# Side-chain changes in a minibinder against a Methyloversatilis heme oxygenase

A protein surface that mixes charged and nonpolar groups poses a chemical problem: a partner must cover the greasy patches without stripping water from charges it cannot pair. The target here, a heme oxygenase family protein from an unclassified Methyloversatilis, offers such a surface, largely helical and rich in arginine. The binder has 68 residues and a very acidic N-terminal stretch.

Target sequence: MHGASITAGLAARLRTETAPLHRHAERSGLMARLLQGRIETRAYCSLLRSLHLIYDALESGLALHAGRPDIAPLCLPELPRTAALHDDLCALHGSSWSDDILPTKAAIEYAARLKALSVEQPALLASHSYVRHLGDLHGGQVLGRVVSGALQLQDGRGTRFYAFDGEVGSLIRRYRDGLDTLPQDAARIDALVAEAQSGFRRHIAMFDELAAAMPG

Starting binder: MDDDDFDDDDDDDDDEDDELLQEMAEFADRIFKEGGGSEAELEKFRDLLDMSWNPPDNIELIREYLRR

Co-folded model of the target and the binder:
């Protein structure tokens, strides 16, 4: 299955070797409902609550290590989503969201993994930036429309998570180029791919847990 | 001559990416605001999301999907 050339750049390896898990995640649990437009505000806020925990851990780790050559190329100032998630939760739920909504067990475990990576193997944070930030750029404008339609939101209310400063196509290009400037030896690429696959599996677990808590 | 190549390449790529994302967003609007969402339309939407990760060299293939 993985007959891809060992000379392919990191961005191409990541895309190719995570594609089945990415498709699985889109069809898993609460994410499947979201992509069908079948989601209510309470369920969406539960998703955002768990995402806020994950993004806070990821983006804090990336910021701490922003001076490293194996992290810096991915640290585009337009990408962080933690503040936008905070704003969306405030708009859709209210200012007490962090006390009122519990994150999933999968999200707690994922945030713990990200914090451990930040201490022990910060280079692998790049994998989780790939899973979240490049995915946000590719699908964000579209997912924002899905969410706005499903929840009947107006004027950008509650969808700041999907809004990026600047031209999204240009950001995608800059991000892919940044991935391809990271160290490219085979062992590093293999480790980054495996960690990105783990990231998608963690998302699948989270989406399934959210769906089980909110029977449709 | 050489300096002109730089400007043309950057502008064209950015415009195509923005147009694709806008067309996908307009498709999502039609599906989710109009109560559409047949199984076929949802599978098409998922195909388009997959393509946004690895768009084809000929972007017109994506536009053809949007027109169907």
């Amino acid at each position: 299955m993985h007959g891809a050339s060992i000379t392919a750049g990191l961005a191409a390896r990541l895309r190719t070797e995570t594609a089945p898990l990415h498709r699985h995640a889109e069809r898993s649990g609460l994410m499947a409902r979201l992509l069908q437009g079948r989601i209510e505000t309470r369920a969406y806020c539960s998703l955002l609550r768990s995402l806020h925990l994950i993004y806070d851990a990821l983006e804090s780790g990336l910021a701490l290590h922003a001076g490293r050559p194996d992290i810096a190329p991915l640290c585009l100032p337009e990408l962080p989503r933690t503040a936008a998630l905070h704003d969306d939760l405030c708009a859709l739920h209210g200012s007490s969201w962090s006390d009122d909504i519990l994150p999933t067990k999968a999200a707690i475990e994922y945030a713990a993994r990200l914090k451990a990576l930040s201490v022990e193997q910060p280079a692998l944070l790049a994998s989780h930036s790939y899973v979240r930030h490049l995915g946000d750029l590719h699908g964000g404008q579209v997912l924002g429309r899905v969410v706005s339609g499903a929840l009947q939101l107006q004027d950008g209310r509650g969808t700041r998570f999907y809004a990026f400063d600047g031209e999204v196509g240009s950001l995608i290009r800059r991000y892919r180029d940044g991935l391809d400037t990271l160290p490219q030896d085979a062992a590093r690429i293999d480790a980054l791919v495996a960690e990105a696959q783990s990231g998608f599996r963690r998302h699948i677990a989270m989406f399934d847990e959210l769906a089980a808590a909110m029977p449709g | 001559m050489d300096d002109d190549d730089f400007d043309d390449d950057d502008d064209d790529d950015d415009d195509e990416d923005d147009e694709l994302l806008q067309e996908m967003a307009e498709f999502a609007d039609r599906i989710f605001k109009e109560g559409g969402g047949s199984e076929a339309e949802l599978e098409k939407f998922r195909d388009l999301l997959d393509m946004s990760w690895n768009p084809p060299d000929n972007i017109e293939l994506i536009r053809e999907y949007l027109r169907r």

Every structure and binding outcome here is computed, not measured. Each variant is built on the best design so far, called the parent, and compared with it. All changes are to the binder.

## Leu21→Phe

When Leu21→Phe is modeled, the complex is about as stable as before. Neither the leucine nor the larger aromatic ring at this first-helix position yields a reliable placement on the target, so there are no contacts to compare. The starting design remains the parent.

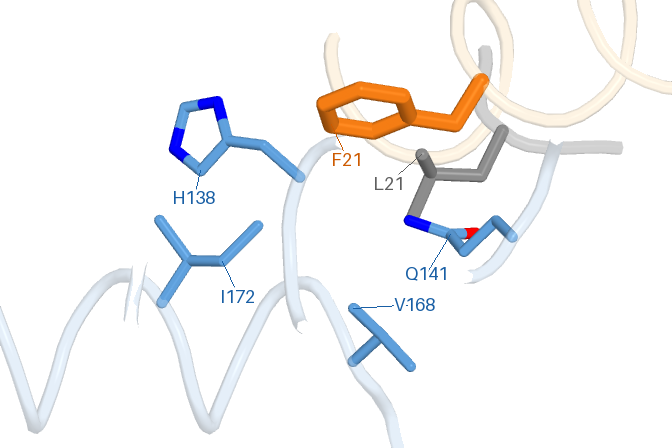
Leu21→Phe near target His138, Gln141, Val168 and Ile172, with the old side chain gray, the new one orange and target residues blue. Throughout, dashed lines are the polar contacts of just the one model drawn; the description keeps to bonds found in a majority of the models.

## Glu26→Asp + Phe27→Tyr + Arg46→Leu

The bottom line on this variant is improved predicted binding, and a defined pose now emerges. In the binder's first helix, Asp26 forms a salt bridge with target Arg145, while Tyr27 finds no lasting partner. In the second helix, Leu46 rests against target Glu26 and Arg27.

Leucine may suit the hydrocarbon stems of those side chains while removing a positive charge beside an arginine, though no change is tested alone. All three carry forward.

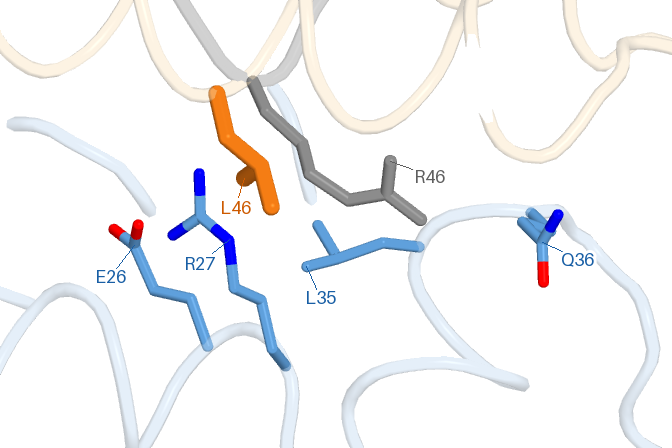
Arg46→Leu with target Glu26, Arg27, Leu35 and Gln36.

## Phe32→Met + Ser52→Ala + Trp53→Ala

For this variant, the predicted strength of binding grows. Binder Phe32 lies against target Gln36, whereas Met32 settles on Val146, Gly149 and Ala150, a nonpolar patch that plausibly suits a flexible chain.

In the second helix, Ala52 gives up serine's hydrogen bond to target His138 and only grazes it. Ala53 keeps contact with His138 but loses tryptophan's contacts with Arg15, His22, Leu134 and Arg176. Binder Leu21 also moves from target His138 to Val168, whose backbone gains a hydrogen bond from binder Asp18. Better overall seating may outweigh the losses. This variant becomes the parent.

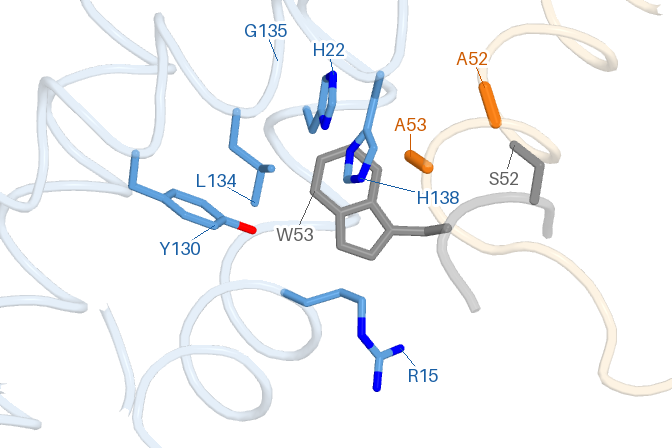
Trp53→Ala and Ser52→Ala with target Arg15, His22, Leu134 and His138.

## Ala25→Met + Gly37→Val + Ala53→Trp

Against the parent, this variant loses on predicted affinity. In the binder, Met25 trades alanine's contact with target Gln141 for Val142 and loses the backbone hydrogen bond to Arg145. Val37, in the loop between the helices, keeps its backbone bond to target Gln36 and adds packing there. Trp53 spreads over target His22, Tyr130, Leu134, Gly135 and His138.

The pose shifts, however, breaking the links from binder Asp14 to target Arg173 and from binder Asp18 to target Val168. The added bulk may gain local contact at the expense of distant anchors. The parent stays.

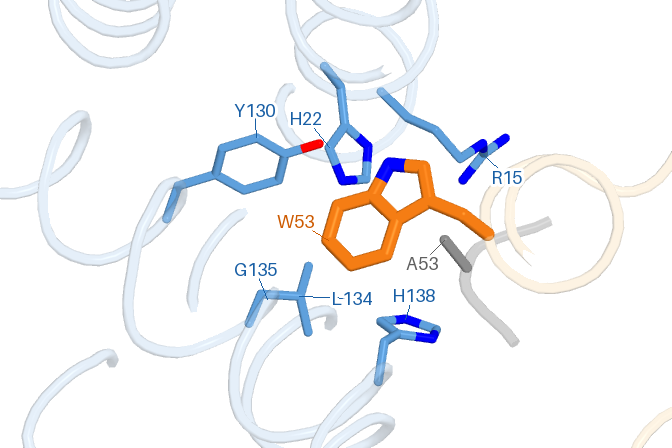
Ala53→Trp with target His22, Tyr130, Leu134, Gly135 and His138.

## Asp29→Trp + Leu49→Glu + Asp50→Trp

Grafting these changes onto the parent greatly loosens its predicted grip, leaving no dependable pose. In the parent, Asp29 and Asp50 pair with target Arg145 and Arg23, and Leu49 nestles among target Glu26, Leu35, Gly139, Val142 and Leu143. The variant removes both carboxylates and puts a new one at a mostly nonpolar site next to an acid. Any of these could be costly, and none is kept.

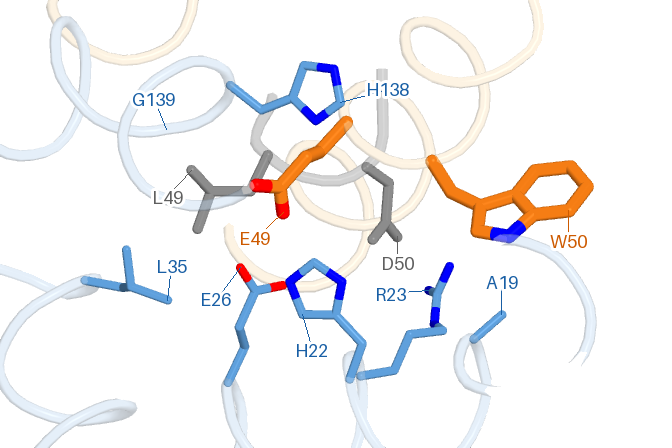
Leu49→Glu and Asp50→Trp with target Arg23, Glu26, Leu35 and Gly139.

## Leu21→Phe on the current parent

Once Leu21→Phe is made in this background, the predicted interaction is severely undermined. Binder Leu21 sits against target Val168, but with phenylalanine the binder has no trustworthy placement. The rigid ring may be harder to seat here, and the earlier tie probably reflects a design with no defined interface to lose. Leucine stays.

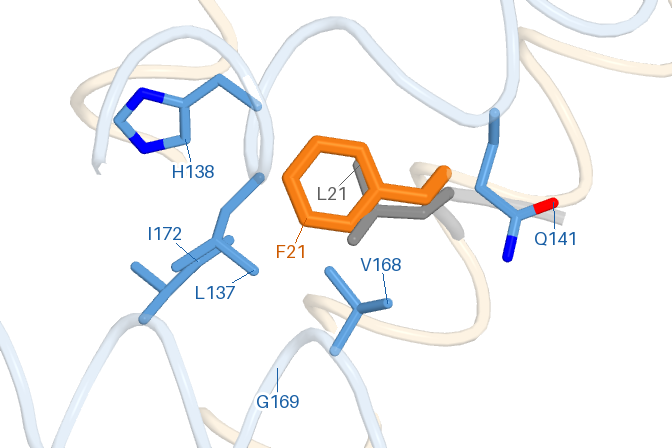
Leu21→Phe with target His138, Gln141, Val168 and Ile172.

## Ala53→Ser

When Ala53→Ser is modeled, the complex is strongly destabilized. Alanine's methyl group rests on target His138, while serine merely brushes His138 and Arg15. Binder Leu48 loses target Val142, and binder Leu49 loses target Glu26 and Gly139, despite new contacts from the first helix.

A hydroxyl without a hydrogen-bond partner, together with serine's weaker helix preference, may unsettle the second helix. Alanine is retained.

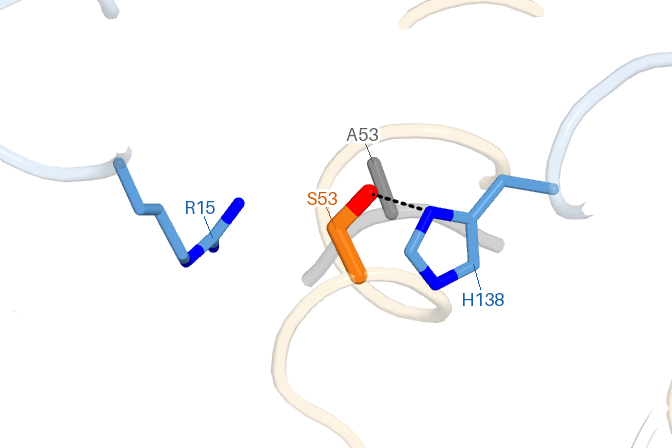
Ala53→Ser with target Arg15 and His138.

## Ala25→His + Gly37→Tyr + Leu49→Asn

The bottom line here is far poorer predicted binding, with no settled pose. Histidine replaces a small residue close against target Gln141 and Arg145, tyrosine replaces the loop glycine bonded to target Gln36, and asparagine brings a polar amide to leucine's nonpolar site. Crowding, loop strain and lost packing are all plausible but cannot be separated. The parent stands.

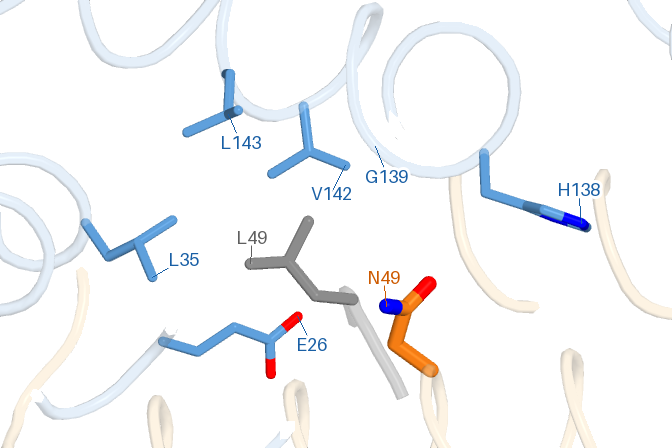
Leu49→Asn with target Leu35, Gly139, Val142 and Leu143.

## Asp29→Gly + Glu43→Asn + Asp50→Glu

For this variant, predicted binding strength shrinks sharply, and the placement becomes uncertain. The original binder residues form salt bridges with target Arg145, Arg27 and Arg23, respectively. Gly29 and Asn43 remove the charge, while Glu50 keeps it on a longer arm. Weaker charge pairing and a helix loosened by glycine may both contribute. The changes are dropped.

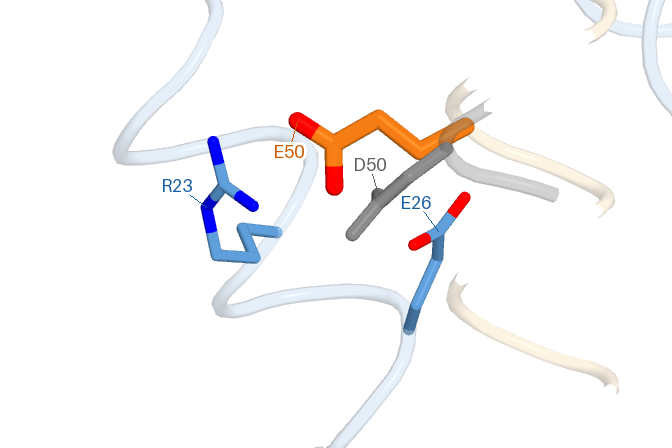
Asp50→Glu laid onto the parent's pose, with target Arg23 and Glu26.

## Glu41→Ser

Against the parent, Glu41→Ser wins on predicted affinity. Glutamate, early in the binder's second helix, has no persistent target partner, and serine only skims target Leu35 and Gln36. These contacts do little to explain the gain, though shedding an unpaired charge near the interface may help. Ser41 carries forward.

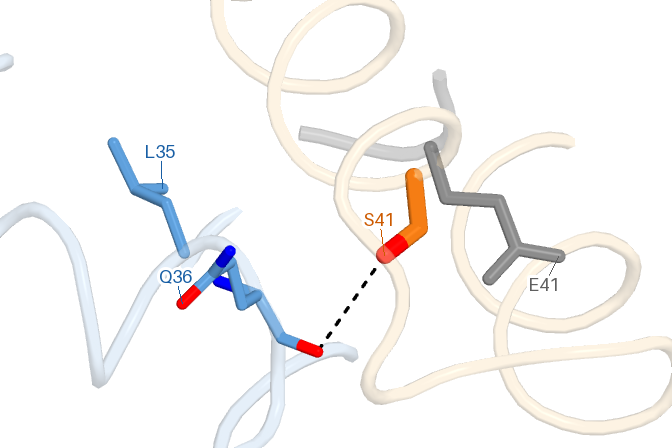
Glu41→Ser with target Leu35 and Gln36.

## Leu21→Met + Ala28→Gly + Asp29→Gln

Grafting these onto the parent greatly weakens its modeled hold. Binder position 21 moves from target Val168 to His138, and Gly28 loses alanine's light touch on target Val142, Arg145 and Val146. Gln29 still lies along target Arg145 but exchanges the salt bridge for a hydrogen bond to its backbone.

Binder Ala25 loses its bond to Arg145, and binder Met32 leaves target Gly149 and Ala150. This suggests a less well seated first helix, and the parent is kept.

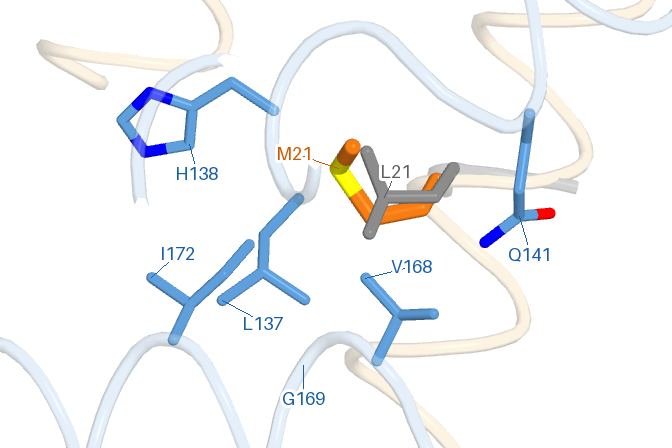
Leu21→Met with target His138, Gln141, Val168 and Ile172.

## Asp17→Gln + Leu21→Phe + Asp29→Trp

Once these changes are made, the predicted interaction is undermined. Binder Asp17 is marginally in contact with target Gly169 and Arg173, while Gln17 rests on Gly169. Phe21 reaches target His138 and Ile172 as well as Val168, so the ring can fit in some backgrounds. Trp29 lies against target Arg145 and Ser148 without a salt bridge.

The broader packing apparently does not repay the loss of negative charge near arginines, although the cause is not isolated. The parent remains.

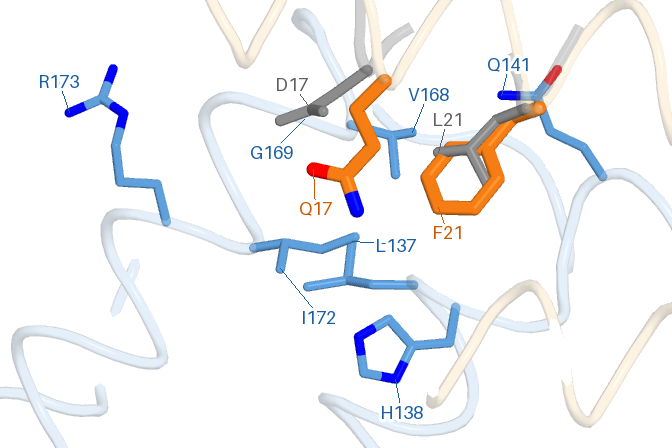
Leu21→Phe and Asp17→Gln with target His138, Val168, Gly169, Ile172 and Arg173.

## Leu42→Ile + Leu48→Asp + Asn54→Ser

When this set is modeled, the complex is heavily destabilized and no clear pose survives. In the parent, Leu42 meets target Leu35 and Gln36, Leu48 covers target Val142, and Asn54 hydrogen-bonds to target Arg15 from the loop after the second helix. A carboxylate against valine is a likely liability, but isoleucine's branching and serine's shorter reach may also matter. None is carried forward.

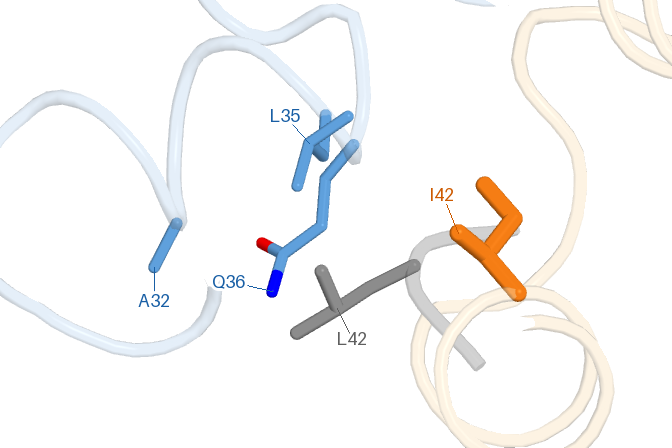
Leu42→Ile with target Ala32, Leu35 and Gln36.

## Asp13→Glu

The bottom line on Asp13→Glu is essentially unaffected predicted binding. Both acids, early in the binder's first helix, lie at the fringe of target Arg173. The salt bridge between binder Asp29 and target Arg145 disappears without evident cost, suggesting it is not essential by itself. Asp13 stays.

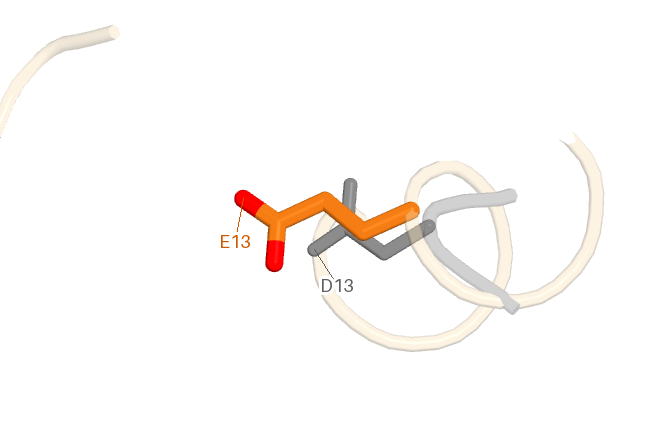
Asp13→Glu, with no target residue close enough to be drawn.

## Asp14→Tyr + Asp26→Thr + Ala53→Ile

For this variant, the predicted strength of binding persists. Binder Tyr14 loses aspartate's contact with target Ser170 and replaces the Arg173 salt bridge with a backbone hydrogen bond. Thr26 gives up the bridge to target Arg145. Ile53 extends beyond target His138 to Arg15 and His22, while binder Leu46 and Leu49 each lose some packing.

Gains and losses may cancel, and position 53 evidently can hold a larger nonpolar group in this combination. The parent is unchanged.

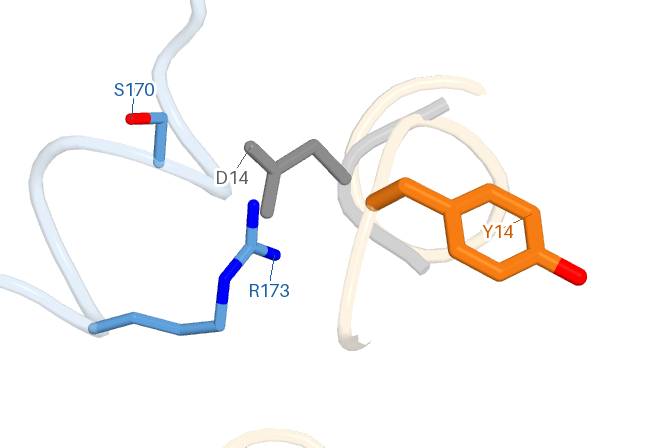
Asp14→Tyr with target Ser170 and Arg173.

## Leu42→Met

Against the parent, Leu42→Met wins on predicted affinity. Methionine keeps leucine's contacts with target Leu35 and Gln36 and also reaches Arg27 and Ala32. Binder Ser38 gains a backbone-to-backbone hydrogen bond with Gln36. The longer, unbranched chain probably follows this surface more closely and helps the neighboring loop settle. Met42 is kept.

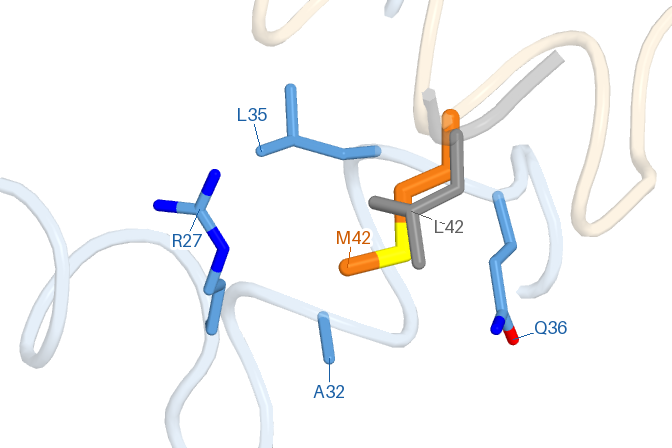
Leu42→Met with target Arg27, Ala32, Leu35 and Gln36.

## The final design

The Leu42→Met variant is the best overall, with a confidently modeled interface and far better predicted binding than the start. It carries Glu26→Asp + Phe27→Tyr + Phe32→Met + Glu41→Ser + Leu42→Met + Arg46→Leu + Ser52→Ala + Trp53→Ala.

Final binder: MDDDDFDDDDDDDDDEDDELLQEMADYADRIMKEGGGSEASMEKFLDLLDMAANPPDNIELIREYLRR

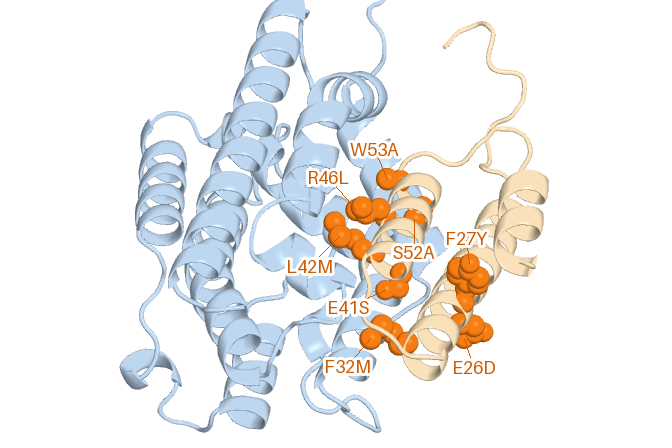
The whole final complex, with the target pale blue, the binder pale orange and side chains that differ from the start as orange spheres.

## What this target wants

The predictions favor a nonpolar core. Binder Met42, Phe45, Leu46, Leu48 and Leu49 together cover target Leu35, Val142, Leu143 and Val146, while binder Met32 covers target Val146, Gly149 and Ala150. Leucine is preferred at binder position 21, against target Val168. Small alanines serve at binder positions 52 and 53 beside target His138, and at 25 beside target Gln141 and Arg145.

Around this core, the models favor polar anchors. Binder Asp14 and Asp26 pair with target Arg173 and Arg145, though both can be exchanged in a combination that ties. Binder Asp18 bonds to the backbone of target Val168 and Gly169, the binder's Gly37–Glu39 stretch holds target Gln36, and binder Asn54 meets target Arg15. At binder position 41, serine is favored over an unpaired glutamate.

The clearest things to avoid are serine at binder position 53 and phenylalanine at 21. Combined changes also argue, less directly, against polar residues at 48 or 49, bulk at 25 and 37, and replacing Asp29. More local contact does not reliably raise predicted affinity, so the models favor side chains that leave both helices seated.